Target, an aminoglycoside phosphotransferase family protein from Paenibacillus: MRIRQIYVADSHEGYGWITPEGKAVHRSWLDYITSVFDEEQEGFYHGWHNLYENSFLEKEFFEEIYQTMIELVRYSPPERYLVHGDFHLGNMLGENRNVTGIVDWEMAMFGDFMLDVSVLHTWYPMLEFPKRLQQALEQQGVSIPYFEERLLGHQLFKALDGLRFYAKKDDPHSYQFMKNQIISLLNR

Starting minibinder: MQRRLSFASMSPEEVDDVLEQAVQYIIEQYKIVNSDKPARIPVTMSSGVVFEFRFSKGDIKATVIKR

The predicted pose of the binder on its target:
């Protein structure tokens, strides 16, 4: 039976990172996105709030950008897409100018495809991937609701993750580069 | 023989072709989710686990088909 109200009632596989069992456990895309920055983390980011005391991670700036990111990601619709999570040219296989495969799916998620758009754009902004996508969709008579809000929200999501990563790796140059990108994105 | 792409080694024409194909990939993901036509995409993880992602209107499902 086809589910008529997936947006409201039955999130059938959930949202977020897809476990080795093929399940995603968050009730919404926003819940997953916020969980990435929960104080309690396992593994690499265990105890990461200590970075506010023991590194150059800027708590007030981070929290301000985080709130802006949350406001924008709320524009993501309830539809679940297969999201690669690390969508850049280096994870594509090619032959004779043809893409023959997409690899390294370890970050695969159920959620908003705008994350993949934002990842590619963040690494190659000169290639203007979002503009290319938007033009192609318009030619096909497809309108993506809240395109700009969702794009910016996911760019901020990746940038916040980057700030935390570079603070943890003790890489102030990459941190400052990422911070400058955030300032530029918000000042338009 | 297929290879991993590298932006630094690609001609402008190759970049344009690859980006057009990446655009079509994203559009296909959008259309598959919003379509009544079922689709199946096998994906191999680095662990060797293979998922089959099955799509139908309003739903996506993952099934482990190889451990």
């Amino acid at each position: 039976m086809r589910i008529r109200q997936i947006y409201v009632a039955d999130s059938h596989e959930g949202y977020g990172w897809i476990t080795p069992e093929g399940k995603a456990v968050h009730r919404s895309w926003l819940d997953y996105i916020t969980s990435v920055f929960d104080e309690e983390q396992e593994g690499f980011y265990h105890g990461w709030h200590n970075l506010y005391e023991n590194s150059f991670l800027e708590k007030e700036f981070f929290e301000e950008i985080y709130q802006t990111m949350i406001e924008l990601v709320r524009y993501s619709p309830p539809e679940r897409y297969l999201v690669h999570g690390d969508f850049h040219l280096g994870n594509m296989l090619g032959e004779n100018r043809n893409v023959t495969g997409i690899v390294d799916w370890e970050m695969a998620m159920f959620g908003d495809f705008m994350l993949d758009v934002s990842v590619l754009h963040t690494w190659y902004p000169m290639l203007e991937f979002p503009k290319r996508l938007q033009q192609a969709l318009e030619q096909q008579g497809v309108s993506i609701p809240y395109f700009e809000e969702r794009l910016l929200g996911h760019q901020l999501f990746k940038a916040l993750d980057g700030l935390r990563f570079y603070a943890k790796k003790d890489d102030p140059h990459s941190y400052q580069f990422m911070k400058n990108q955030i300032i530029s994105l918000l000042n338009r | 023989m297929q290879r991993r792409l590298s932006f630094a080694s690609m001609s402008p024409e190759e970049v344009d072709d690859v980006l057009e194909q990446a655009v079509q990939y994203i559009i296909e993901q959008y259309k598959i989710v919003n379509s009544d036509k079922p689709a199946r995409i096998p994906v191999t993880m680095s662990s060797g686990v293979v998922f089959e992602f099955r799509f139908s209107k309003g739903d996506i499902k993952a099934t482990v088909i190889k451990r």

All structures and effects on binding described here were computed, and none has been tested experimentally.

## Candidate 1

Y30F and N34Q altered the binder's helix, where Y30 lay against target Y81, F113, V142 and I144, and N34 hydrogen-bonded to target Y81. The modelled interface was essentially unchanged, and the starting sequence remained the working design. Both replacements kept these contacts, suggesting that the ring at position 30 mattered more than its hydroxyl.

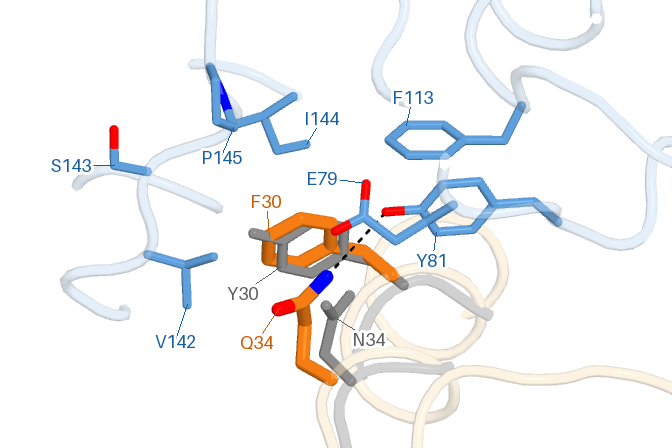
Y30F and N34Q with target Y81, F113, V142 and I144 (old side chains gray, new ones orange, target residues blue). Throughout, dashed lines are the polar contacts of just the one model drawn; a bond that most other predictions lack is treated as absent in the text.

## Candidate 2

M1Y, Y25E, I26F and S35Q were introduced together. In the helix, Y25 contacted target F87 and I102, and I26 met target F87, F113, F129 and L133; loop residues M1 and S35 only grazed the target. This candidate underperformed in silico and was discarded. The binder shifted, E25 left target F87 for M92, V99 and G101, and F26 additionally reached target D116 and V117. A carboxylate in nonpolar surroundings or crowding by the new ring could explain the loss.

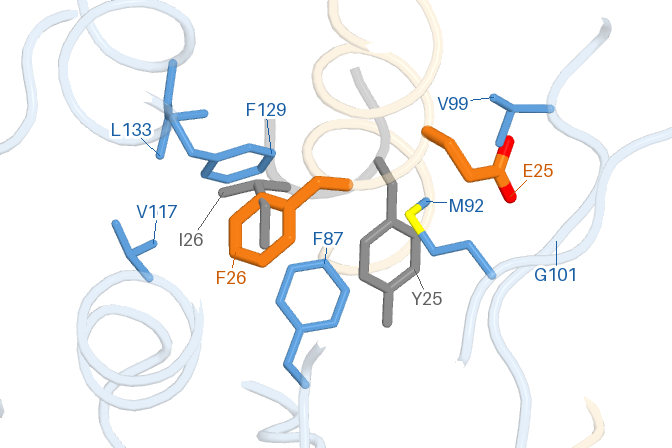
I26F and Y25E with target F87, M92, V99, V117, F129 and L133.

## Candidate 3

This candidate combined Q2E, F7Y, D17A and K57N. Q2 touched target L93 and hydrogen-bonded to T100, F7 rested on target L89, Y124 and L127, D17 formed a salt bridge with target R97, and K57 had no stable partner. Neither a gain nor a loss was predicted, and the working design stood. E2 and Y7 preserved their contacts, while A17 gave up the salt bridge, which therefore appeared dispensable.

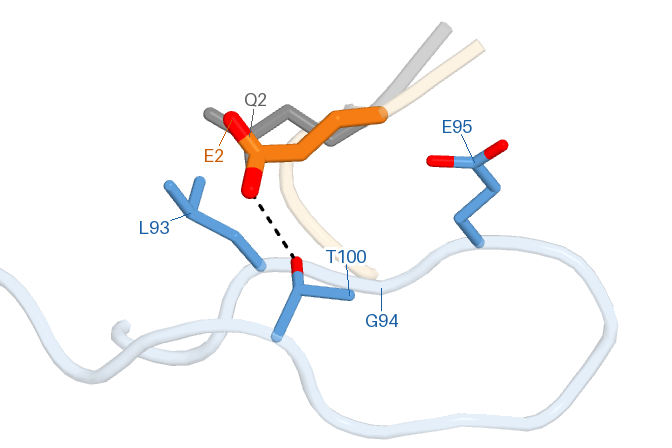
Q2E with target L93, G94, E95 and T100.

## Candidate 4

The mutations were R4G, Q21R, K57N and A62R. Loop residue R4 hydrogen-bonded to target G90 and N91 and paired with D104, while helical Q21 bonded to the backbone of target R97 and V99. Strand residue A62 touched target G22, and K57 was free.

The modelled interface deteriorated sharply, and the candidate was rejected. The binder moved, G4 and R21 lost the original polar bonds, and R62 bonded to the target E21 backbone but approached the like charge of target K23. K57N had been tolerated earlier, so the other mutations were likelier causes, although their shares could not be separated.

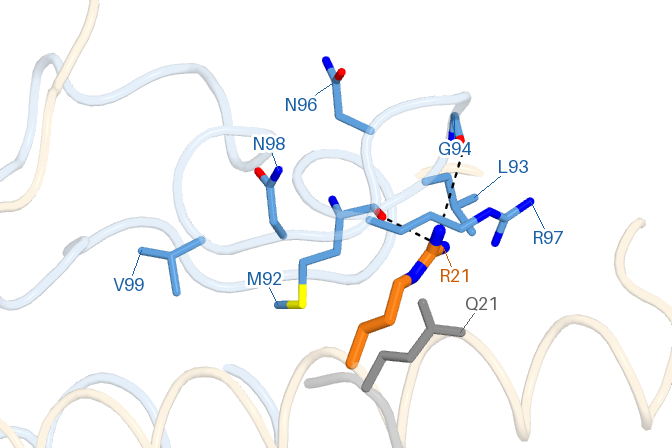
Q21R with target R97, N98 and V99.

## Candidate 5

Q2E and F7Y were tested as a pair in the N-terminal loop, where Q2 met target L93 and T100, and F7 met target L89, Y124 and L127. Performance in silico was level with the working design, which was retained. Those contacts persisted, suggesting that glutamate could take over the hydrogen bond and that the aromatic site had room for a hydroxyl.

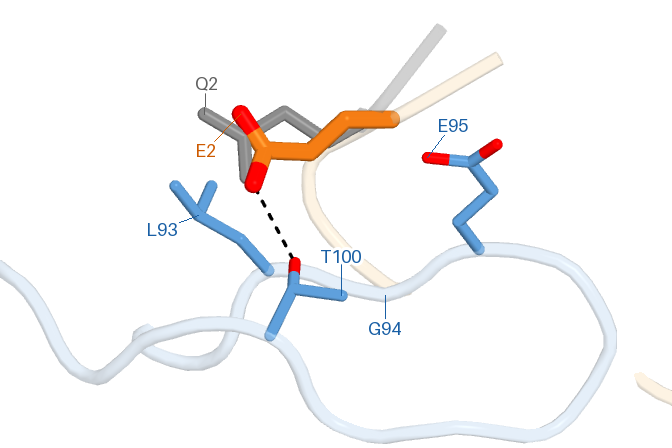
Q2E beside target L93 and T100.

## Candidate 6

D16S replaced the helical partner in a salt bridge with target R132, and F51S replaced a strand residue covering target I18, P20 and G22. The prediction hardly moved, and neither mutation was kept. S16 only brushed the arginine and S51 lost steady contact, while binder Q29 gained contacts with target Y81 and L82. The lost interactions may have been minor, or offset by the new ones.

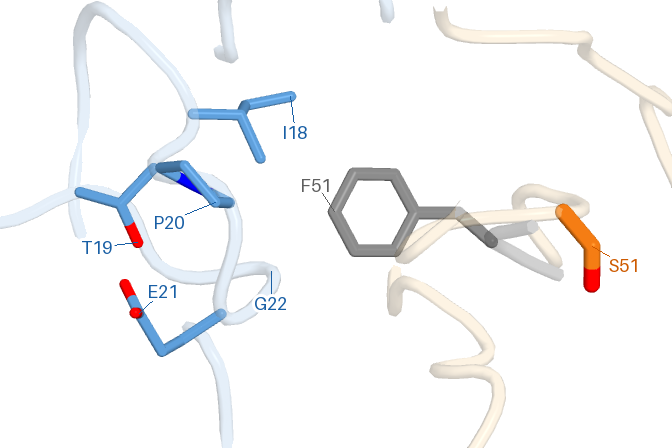
F51S with target I18, P20 and G22.

## Candidate 7

Y30W enlarged the ring facing target Y81, F113, V142 and I144, and K57Y altered a loop residue without a stable partner. The modelled interface held steady, so the working design stayed. W30 met the same residues and Y57 remained unengaged. The site around position 30 apparently accepted any of the aromatic side chains tried.

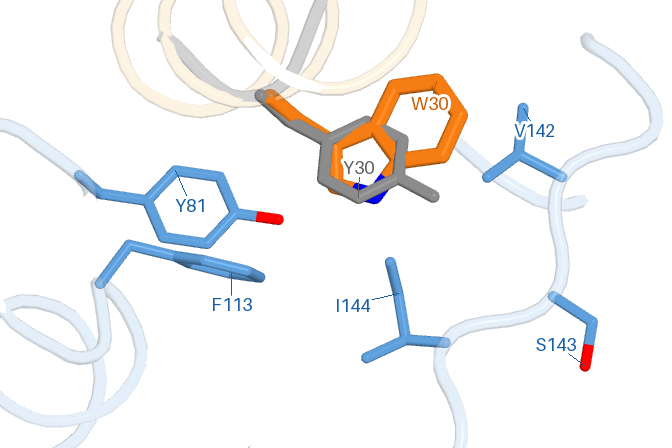
Y30W with target Y81, F113, V142 and I144.

## Candidate 8

L5K, V23W, I27L and G58N came next. L5 made a backbone hydrogen bond to target M92 and lay along M92, L93 and G94. In the helix, V23 met target F129, R132 and L133, and I27 met target L133, A136, L137 and Q140; G58 had no steady contact.

A large predicted loss ruled this candidate out. K5 lost the backbone bond and touched only target G94, W23 traded target R132 for A136, and L27 retained only target L137. Disrupted strand pairing and a poorer helix fit were both plausible causes.

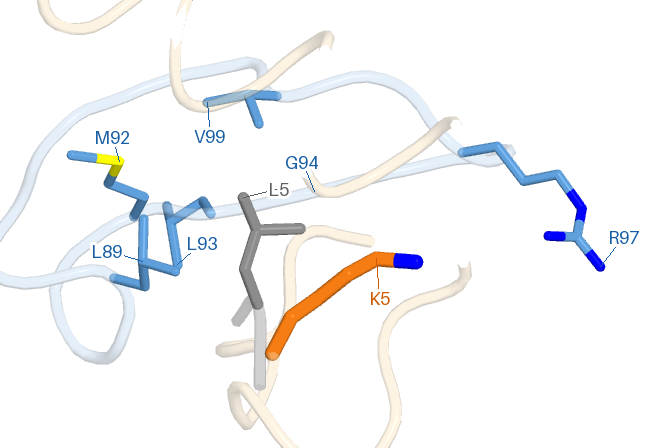
L5K with target M92, L93 and G94.

## Candidate 9

A22S altered a helical residue facing target F87 and F129, and D59P a strand residue salt-bridged to target R80. The result in silico matched the working design, and the mutations were dropped. S22 stayed against both rings, probably because it was still small. P59 touched target E13 instead of R80, suggesting that this salt bridge was also optional.

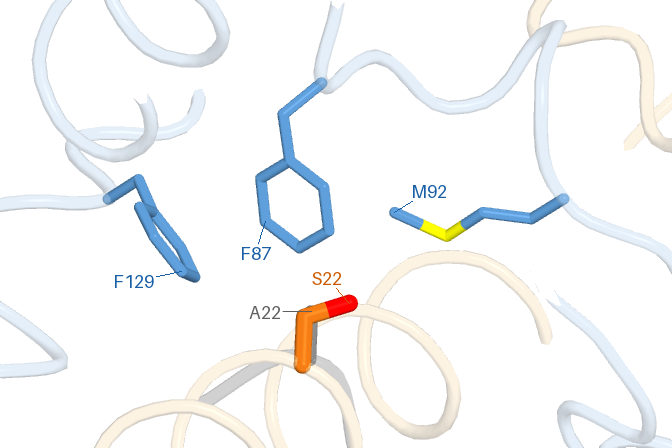
A22S with target F87, M92 and F129.

## Candidate 10

This candidate carried M10Y, D17Y, L19D and I27Y. M10 skimmed target L89, D17 paired with target R97, L19 rested on target L127 and R132, and I27 on target L133, A136, L137 and Q140. It underperformed severely in silico and was abandoned. No reliable binding arrangement emerged, so new contacts could not be assigned. Placing a charge at position 19 or a bulky ring at 27 may have spoiled the helix's hydrophobic face.

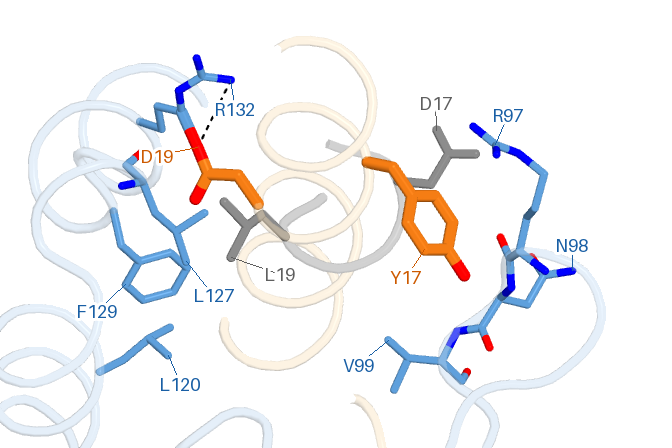
L19D and D17Y with target R97, L127, F129 and R132.

## Candidate 11

Y30F and N34Q returned alongside the strand mutations V49I and I60V. Y30 occupied the site around target F113, N34 bonded to target Y81, V49 barely reached target P20, and I60 contacted target R80 and F110.

The modelled interface improved, and this became the working design. I49 now packed against target P20, V60 added target Y81, F30 added target P145, and Q34 kept its hydrogen bond. Because the helical pair alone had been neutral, the gain probably involved a better fit of one or both strand residues, possibly in concert with that pair.

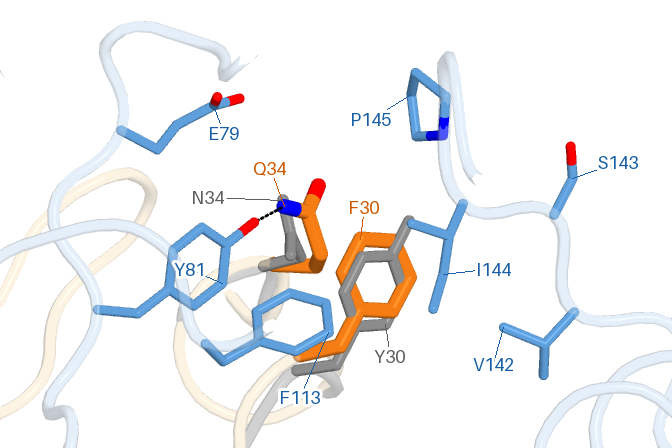
Y30F and N34Q with target Y81, F113, V142, I144 and P145.

## Candidate 12

F7Y and D17A were applied to the new working design, in which F7 still met target L89, Y124 and L127, and D17 paired with target R97. No appreciable change was predicted, and neither was adopted. Y7 kept its neighbours and A17 largely withdrew from the arginine, again implying that this salt bridge contributed little.

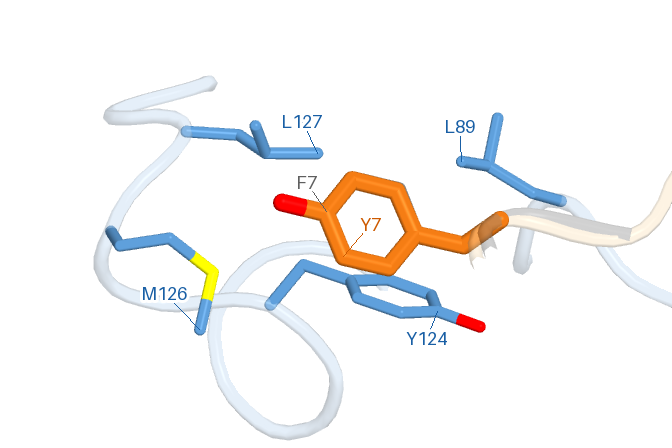
F7Y with target L89, Y124 and L127.

## Candidate 13

D17E and V23M lengthened helical side chains, with D17 facing target R97 and V23 facing target F129, R132 and L133. The outcome was a predicted loss, leaving the working design in place. Both replacements kept their partners, so their own contacts did not explain it, although binder I27 lost target A136 and binder R4 lost packing against target G90. As position 17 had tolerated alanine and tryptophan at 23 had accompanied a loss, extra bulk at 23 was a tentative explanation.

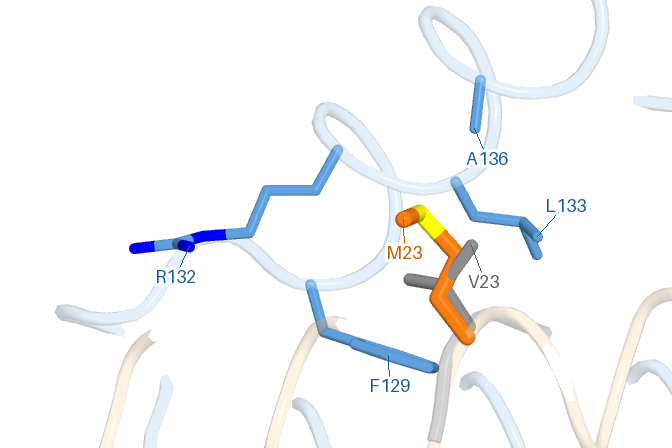
V23M with target F129, R132, L133 and A136.

## Candidate 14

Q29I and V33T lay a helical turn apart, where Q29 only grazed target Y81 and L82, and V33 rested on target Y81. The pair outperformed the working design in silico and was carried forward. Both I29 and T33 packed against the tyrosine, and binder V60 gained a backbone-to-backbone hydrogen bond with target R80. Better coverage of the ring may have settled the neighbouring strand, but neither mutation was tested alone.

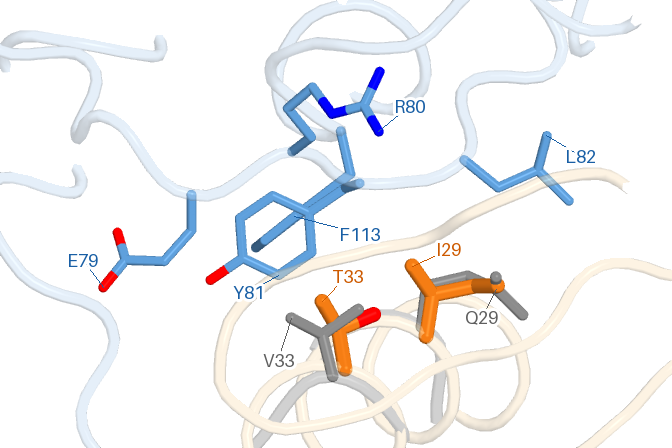
V33T and Q29I with target R80, Y81 and L82.

## Candidate 15

The mutations were M1Q, E14D, D16S and D59N. M1 brushed target G94 and E95, E14 touched target R97, and D16 and D59 formed salt bridges with target R132 and R80, respectively. The modelled interface neither improved nor deteriorated, and the working design was kept. Q1 stayed peripheral, D14 gained a salt bridge to target R97, S16 lost its own, and N59 hydrogen-bonded to target R80. These charge pairs again seemed to matter little overall.

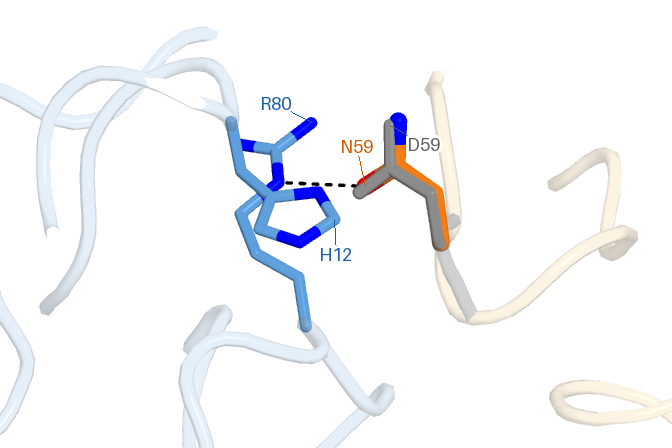
D59N with target H12 and R80.

## Final design and target preferences

Candidate 14 was the best overall, with a confidently modelled interface and a large predicted gain over the start. It carried Q29I, Y30F, V33T, N34Q, V49I and I60V.

Final sequence: MQRRLSFASMSPEEVDDVLEQAVQYIIEIFKITQSDKPARIPVTMSSGIVFEFRFSKGDVKATVIKR

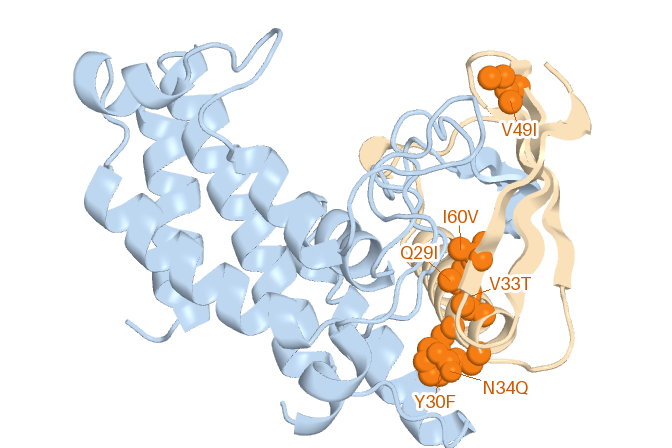
The final complex, with the target in pale blue, the binder in pale orange and side chains differing from the start as orange spheres.

The predictions favored a binder helix with a closely fitted hydrophobic face: L19, V23, I26 and I27 along target L127, F129, F113, L133 and L137, a small residue at 22, and aromatic residues at 25 and 30. They also favored packing around target Y81, as provided by I29, T33 and V60, together with I49 against target P20. The preferred designs retained binder R4 paired with target D104, L5 backbone-bonded to target M92, and Q21 bonded to the target backbone at R97 and V99.

Salt bridges from binder positions 16, 17 and 59 appeared expendable. The changes to avoid, all inferred from combined mutations, were charges at 5, 19 or 25, larger side chains at 23, 26 or 27, loss of the polar bonds at 4 and 21, and arginine at 62 beside target K23.